# Side-chain edits at a nanobody interface with a DUF2283 protein

This site on a bacterial DUF2283 domain-containing protein poses a mixed chemical problem. Its strands and loops present hydrophobic side chains, charges of both signs and exposed backbone, so a binder must cover nonpolar surface while finding partners for the polar groups it shields from water. The binder here is a 112-residue nanobody. All structures and binding effects described are model predictions and should not be taken as experimental findings.

Target sequence: MKKVLYSKPYSYLVIEKDQDLYLTYFTGGPVEIDICVKLTKDKKSVIDKEGEVSITKIIEALKSDRNEMLSRRVTPSVRP

Starting nanobody: EVQLVESGGGLVQAGGSLRLSCVASGIDIEIRRMAWYRQPPGNERDWVATIMLDHPKYADSVKGRFTVSRDNAKNTLYLQMNSLEPEDTATYYCWDGLLGIWGQGTLVTVSS

The predicted pose of the binder on its target:
Amino acid sequence: MKKVLYSKPYSYLVIEKDQDLYLTYFTGGPVEIDICVKLTKDKKSVIDKEGEVSITKIIEALKSDRNEMLSRRVTPSVRP
Amino acid sequence: EVQLVESGGGLVQAGGSLRLSCVASGIDIEIRRMAWYRQPPGNERDWVATIMLDHPKYADSVKGRFTVSRDNAKNTLYLQMNSLEPEDTATYYCWDGLLGIWGQGTLVTVSS
Repeated sequence: MKKVLYSKPYSYLVIEKDQDLYLTYFTGGPVEIDICVKLTKDKKSVIDKEGEVSITKIIEALKSDRNEMLSRRVTPSVRP
Repeated sequence: EVQLVESGGGLVQAGGSLRLSCVASGIDIEIRRMAWYRQPPGNERDWVATIMLDHPKYADSVKGRFTVSRDNAKNTLYLQMNSLEPEDTATYYCWDGLLGIWGQGTLVTVSS
């Protein structure tokens, strides 16, 4: 079951699906592809407490560390 | 396994209307940034419209005439095209922003 927990249009989405937490963020222009990463449980607690400030910090960290981004990058499954 | 399949193209007279559909499988369009592009004959592929959640954006050339929308239950993206002009003649493509994949396209021909 999917739930959008936090969103800012054309900036980010935080979704919960099957008890897992995902962050999608947007990298630029119309043909640039978006990035979705799976977040750890400790990030959920931080986001619930701090909201958008923590989401922005997480995105900036992922933008500055390509290896971390690649290790967490996923495409969440789609319902049939 | 991921597919985008466009339909609804055809021949229409100037001033007419068409609605294009893009049926998605293997992805959930509700949480995706989705877009329509078009490629006029002999030209580059041009951006037409984008939608994320309930927030559409449009190219200046189509603003006020075209409407992008989606039906999440049917996992389908739409492009309602009104007041069509011969310059709108193109193959229209659906695009998913997370994977960067395209549909096969549907041809729209607007005759004068």

Numbering is sequential along each chain, following no antibody scheme. Initially, the nanobody's CDR1 loop meets target Lys2 and Asp34, CDR2 lies against target Pro9, Tyr10, Leu13 and Phe26, and CDR3 reaches target Val31, Glu32, Asp34 and Cys36. Each design is made from and compared with the working design, the best so far.

## R32Y/T50L/I51M

In the starting nanobody, Arg32 of CDR1 grazes target Pro76, while in CDR2 Thr50 rests on target Tyr10 and Ile51 brushes it. With all three replaced, the result is predicted to be a far looser binder. No reliable pose emerges, and the edits are dropped. Leucine may crowd target Tyr10, but the three effects cannot be separated.

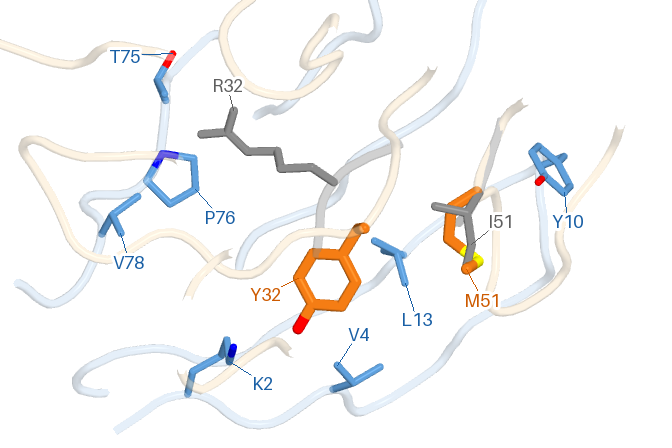
R32Y and I51M are overlaid on the earlier pose near target Tyr10 and Pro76, with old side chains gray, new ones orange and target residues blue. Each close-up shows one of several predicted models, with close polar atoms joined by dashes; the text counts only contacts that most of the models share.

## L98G

Leu98 in CDR3 lies against target Asp34 and Cys36. When glycine is introduced, predicted binding declines. The complex cannot be placed with confidence, suggesting that the starting interface depends on leucine's packing or its stiffer backbone. Leu98 stays.

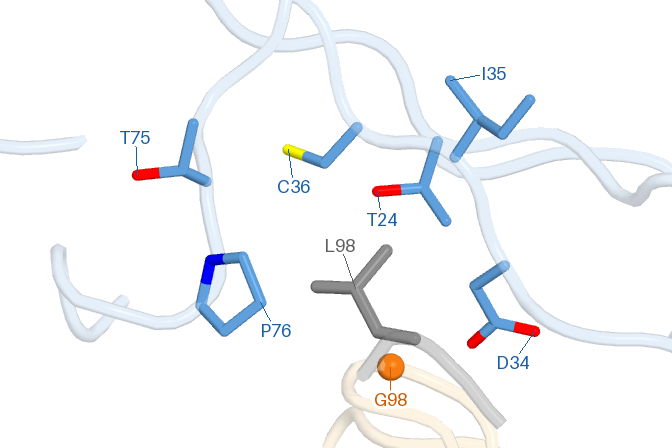
L98G is shown near target Asp34 and Cys36.

## I31T/R32K/I51V

The binder's Ile31, in CDR1, packs against target Lys2, while its Arg32 and Ile51 skim target Pro76 and Tyr10, respectively. The computed verdict on this variant is strongly destabilizing for binding. It has no dependable pose and is set aside. Smaller residues in place of both isoleucines may remove useful nonpolar packing.

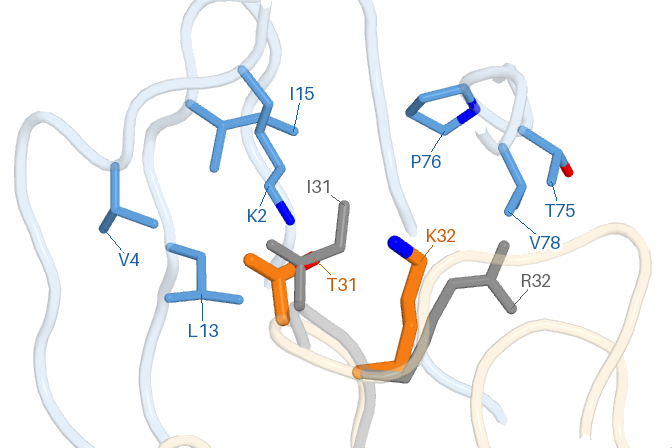
I31T and R32K are overlaid on the earlier pose near target Lys2 and Pro76.

## G26N/G97S/L98T

Gly26 in CDR1 just reaches target Val78. In CDR3, Gly97 forms a backbone-to-backbone hydrogen bond with target Asp34, which binder Leu98 also contacts. Introducing these edits gives a large predicted decline in binding. The pose is uncertain, possibly because the CDR3 edits disturb that backbone pairing, and the starting nanobody remains the working design.

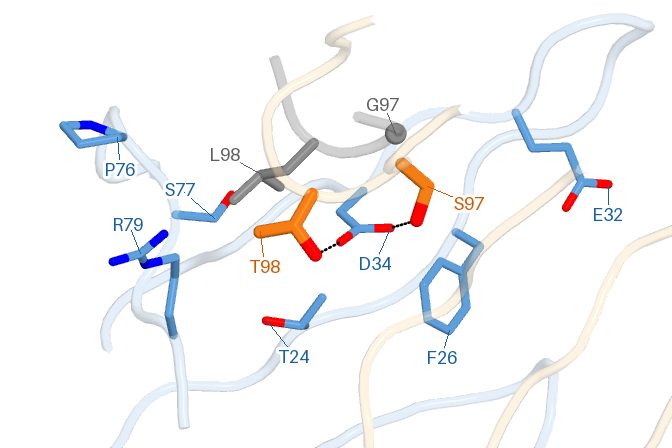
G97S and L98T are shown near target Glu32 and Asp34.

## G26D/R32N/L99T

All three binder residues make only marginal contact: Gly26 with target Val78, Arg32 with target Pro76, and CDR3's Leu99 with target Ile33 and Thr75. The edited nanobody is predicted to be a far tighter binder and becomes the working design.

Binder Asp26 now pairs its backbone with that of target Arg79, and binder Asn32 hydrogen-bonds to target Ser77. The new Thr99 only brushes target Ile33 and Val78. Elsewhere, binder Asp28 gains a backbone hydrogen bond with target Ser77 and a salt bridge with target Arg79. In the framework, Val2 settles against target Val78, while Trp47 loses its packing on target Pro30. The gain probably comes from engaging the target's C-terminal segment, whose arginine may suit a more negative CDR1, though no single edit can take the credit.

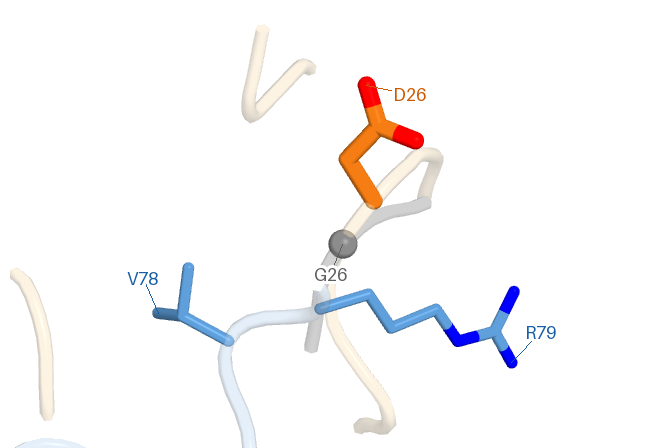
G26D is shown beside target Val78 and Arg79.

## I31Y/G97N/T99S

Binder Ile31 now rests on target Lys2 and Ile15. In CDR3, Gly97 bonds to target Asp34, and Thr99 skims target Ile33 and Val78. When these edits enter the working design, modelled binding falls sharply. No convincing pose remains, and they are discarded. The larger tyrosine and asparagine may not fit.

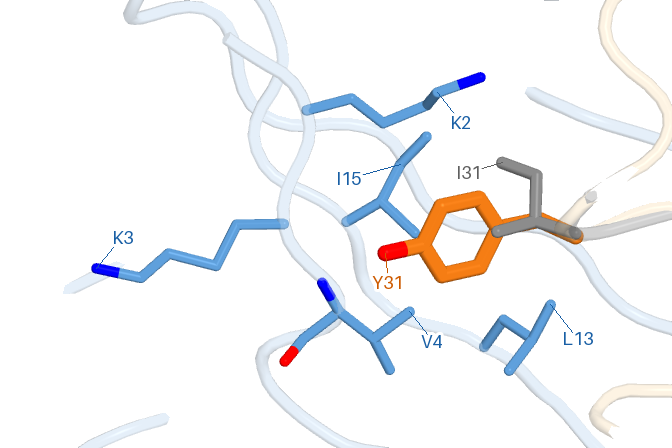
I31Y is overlaid on the earlier pose near target Lys2 and Ile15.

## G100Y

Gly100 in CDR3 lightly touches target Ile33. The predicted verdict on tyrosine here is strongly destabilizing for binding. The pose is unresolved, and glycine is kept. Despite its slight contact, the position may need glycine's small size or backbone freedom.

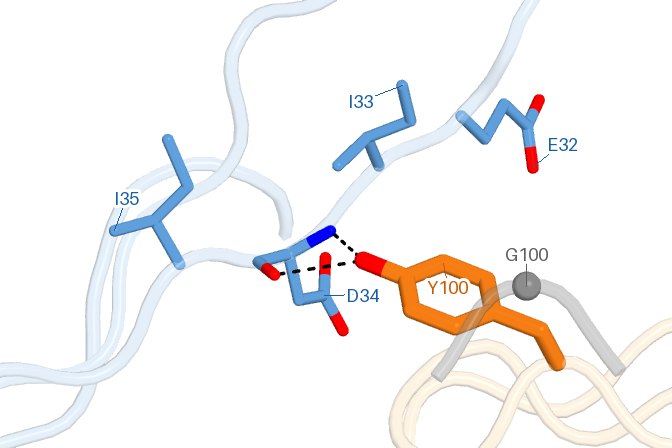
G100Y is shown near target Glu32, Ile33 and Asp34.

## G97Y

Binder Gly97 pairs with the backbone of target Asp34. Introducing tyrosine alone brings a steep drop in predicted binding. With no trustworthy pose, the reason is an inference: a bulky side chain probably keeps the two backbones apart. Glycine is retained.

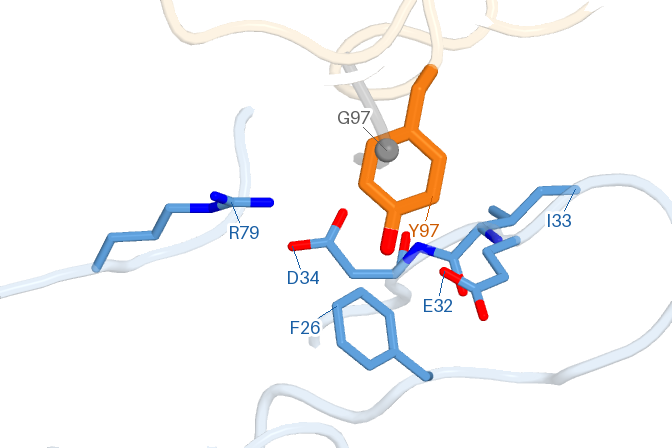
G97Y is shown near target Phe26, Glu32 and Asp34.

## K57M/G97V/L98S

Lys57 in CDR2 lies against target Tyr10. In CDR3, Gly97 bonds to target Asp34, and Leu98 now contacts target Asp34 and Thr75. This combination yields a far looser predicted binder, which lacks a reliable pose and is dropped. Branched valine may obstruct the backbone pairing, although the other edits could contribute.

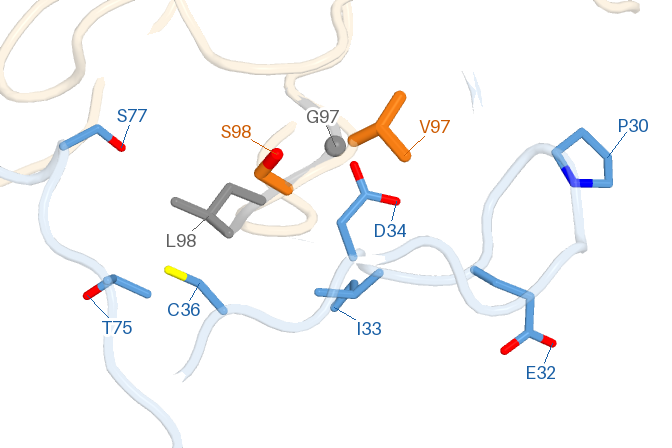
G97V and L98S are overlaid on the earlier pose near target Asp34 and Thr75.

## I31D/R33L/L53V

Arg33 in CDR1 packs against target Tyr10 and Phe26, hydrogen-bonds to the backbone of target Pro30 and Glu32, and forms a salt bridge with target Asp34. Binder Ile31 contacts target Lys2 and Ile15, and CDR2's Leu53 covers target Leu13. When all three are replaced, predicted binding declines steeply. No pose is secure, and the edits are rejected. Leucine cannot reproduce arginine's polar bonds, a plausible cause that this design does not isolate.

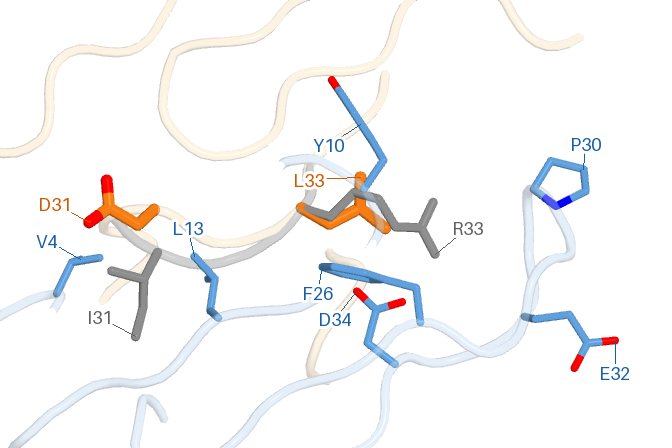
I31D and R33L are overlaid on the earlier pose near target Tyr10, Phe26 and Asp34.

## P56I

Pro56 in CDR2 makes glancing contact with target Tyr10. The computed verdict on isoleucine is strongly destabilizing for binding, and the pose becomes uncertain. So light a contact does not explain the loss. Proline, which is kept, may hold the loop in shape.

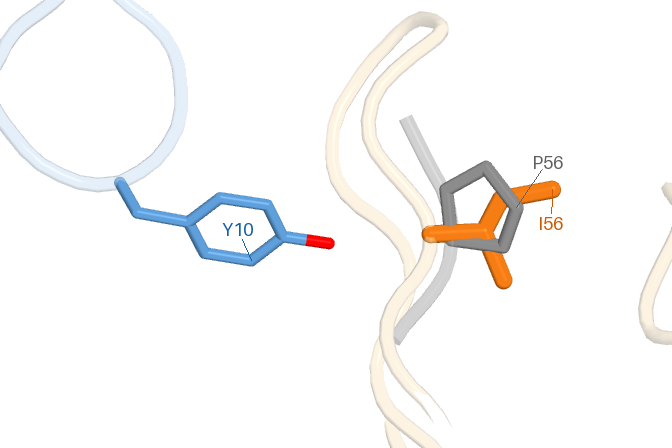
P56I is overlaid on the earlier pose beside target Tyr10.

## L98G on the G26D/R32N/L99T background

In the working design, Leu98 sits against target Asp34 and Thr75. Introducing glycine this time gives an improvement in predicted binding, and the edit is carried forward. Gly98 only grazes target Ile33 and Thr75, while binder Asp28 gains packing against target Lys2.

The same edit was unfavorable in the starting nanobody. Perhaps, with the target's C-terminal segment engaged and threonine at binder position 99, leucine's support is dispensable and glycine lets the loops settle.

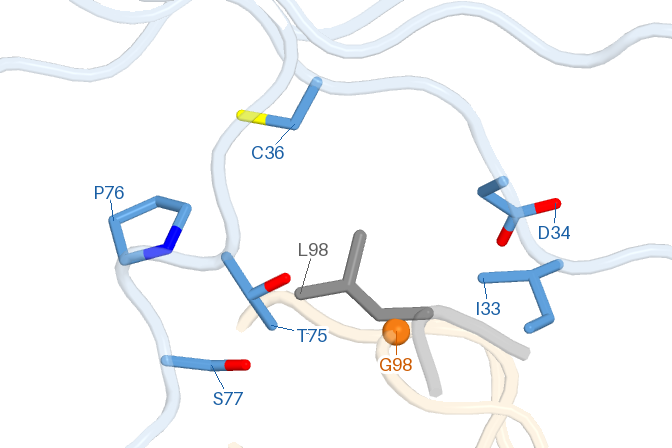
L98G is shown near target Ile33, Asp34 and Thr75.

## D26F

Binder Asp26 bonds to target Arg79 backbone to backbone. With phenylalanine in its place, the nanobody is predicted to bind about as tightly as the working design, which stays unchanged. The hydrogen bond survives, as suits a contact that uses no side chain. Binder Asp28 loses its packing on target Lys2, apparently at little cost.

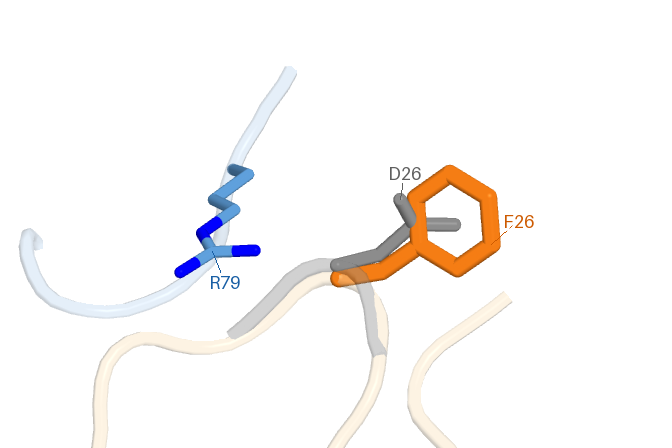
D26F is shown beside target Arg79.

## D28T/N32Y/R33M

Binder Asp28 forms a salt bridge with target Lys2 and a backbone bond with target Ser77, to which binder Asn32 also bonds. Binder Arg33 holds its network around target Asp34. When the three edits are introduced, modelled binding falls greatly. The variant has no credible pose and is discarded. Removing both charges probably breaks salt bridges, and tyrosine may be too large to replace asparagine.

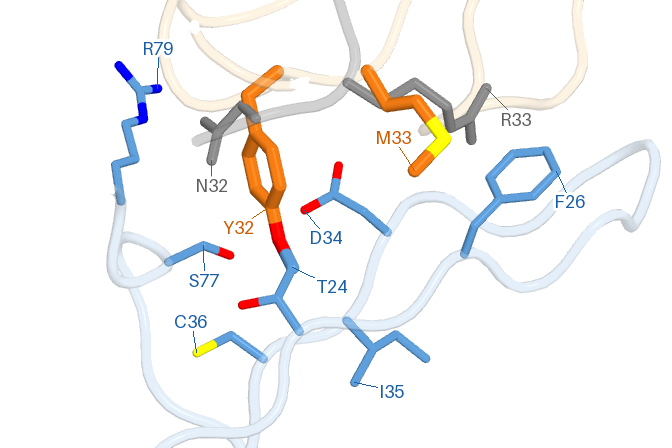
N32Y and R33M are shown near target Phe26, Asp34 and Ser77.

## D26E/I27H/G97A

Ile27 in CDR1 packs against target Ser77 and Val78, while binder Asp26 and Gly97 pair with the backbones of target Arg79 and Asp34. The predicted verdict is strongly destabilizing for binding, so none of the edits is kept.

Both backbone bonds persist, but His27 only skims target Ser77, Val78 and Arg79. The binder also loses Val2's packing on target Val78, Asp28's on target Lys2, and Asn32's hydrogen bond to target Ser77. A weakened hold on the C-terminal segment seems the likely cause, although the alanine may contribute.

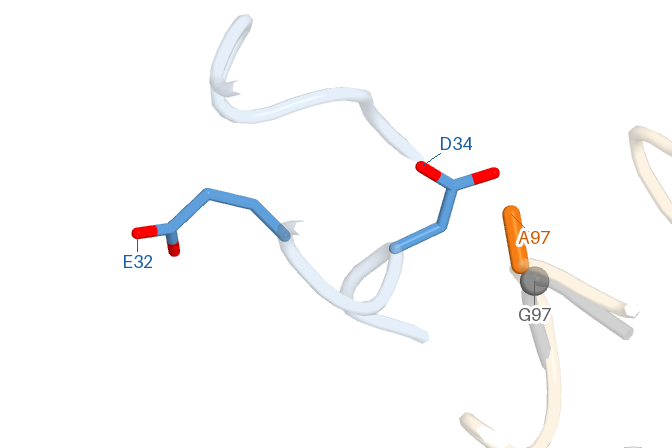
G97A is shown beside target Glu32 and Asp34.

## M52L

Met52 in CDR2 contacts target Pro9, Tyr10, Leu13 and Phe26, and its backbone hydrogen-bonds to that tyrosine. Introducing leucine gives an improvement in predicted binding, and the edit is adopted. Leu52 keeps all these contacts except that with target Leu13, so the contacts alone do not explain the gain. A less flexible side chain may be easier to immobilize on this hydrophobic patch.

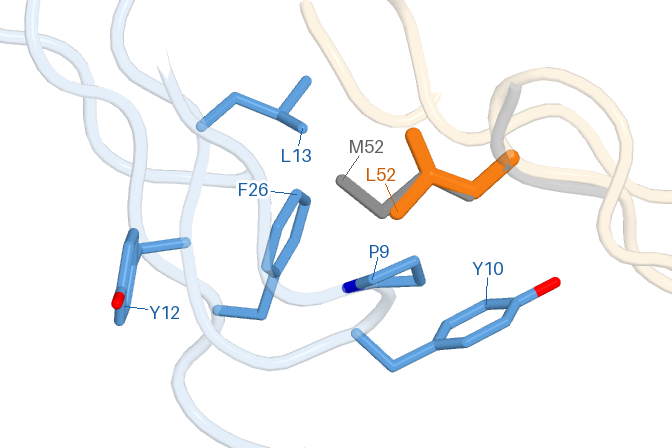
M52L is shown among target Pro9, Tyr10, Leu13 and Phe26.

## The resulting design and the target's preferences

The best design overall carries G26D/R32N/M52L/L98G/L99T. It has a confidently modelled interface and is predicted to bind far better than the starting nanobody.

Final sequence: EVQLVESGGGLVQAGGSLRLSCVASDIDIEINRMAWYRQPPGNERDWVATILLDHPKYADSVKGRFTVSRDNAKNTLYLQMNSLEPEDTATYYCWDGGTGIWGQGTLVTVSS

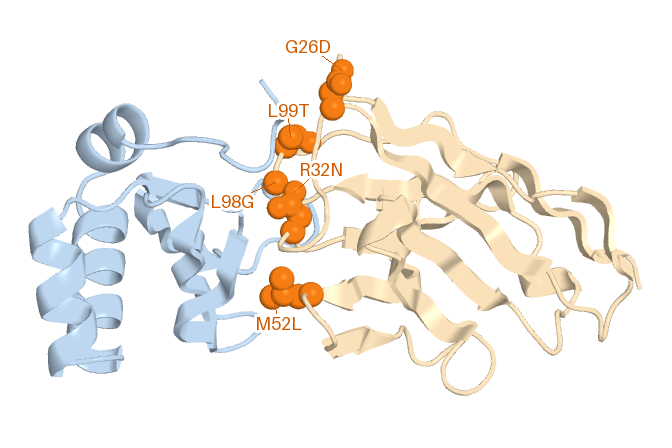
The final complex shows the target in pale blue and the binder in pale orange, with side chains that differ from the start as orange spheres.

The predictions favor a CDR1 that engages the target from Ser77 to Arg79, using hydrophobic Ile27, acidic Asp28 and small, polar Asn32. Binder position 26 bonds through its backbone and accepts either aspartate or phenylalanine. The binder's Asp28, Glu30 and Ile31 surround target Lys2, and its Arg33 links target Asp34 to the aromatic patch at target Tyr10 and Phe26. Over that patch, leucine is preferred to methionine at binder position 52.

In CDR3, the predictions favor glycine at 97 and 100, and at 98 only once G26D/R32N/L99T is present. They disfavor tyrosine at 97 or 100 and isoleucine in place of binder Pro56. Replacing binder Ile27, Asp28, Ile31 or Arg33 also appears best avoided, although that evidence comes only from combined edits.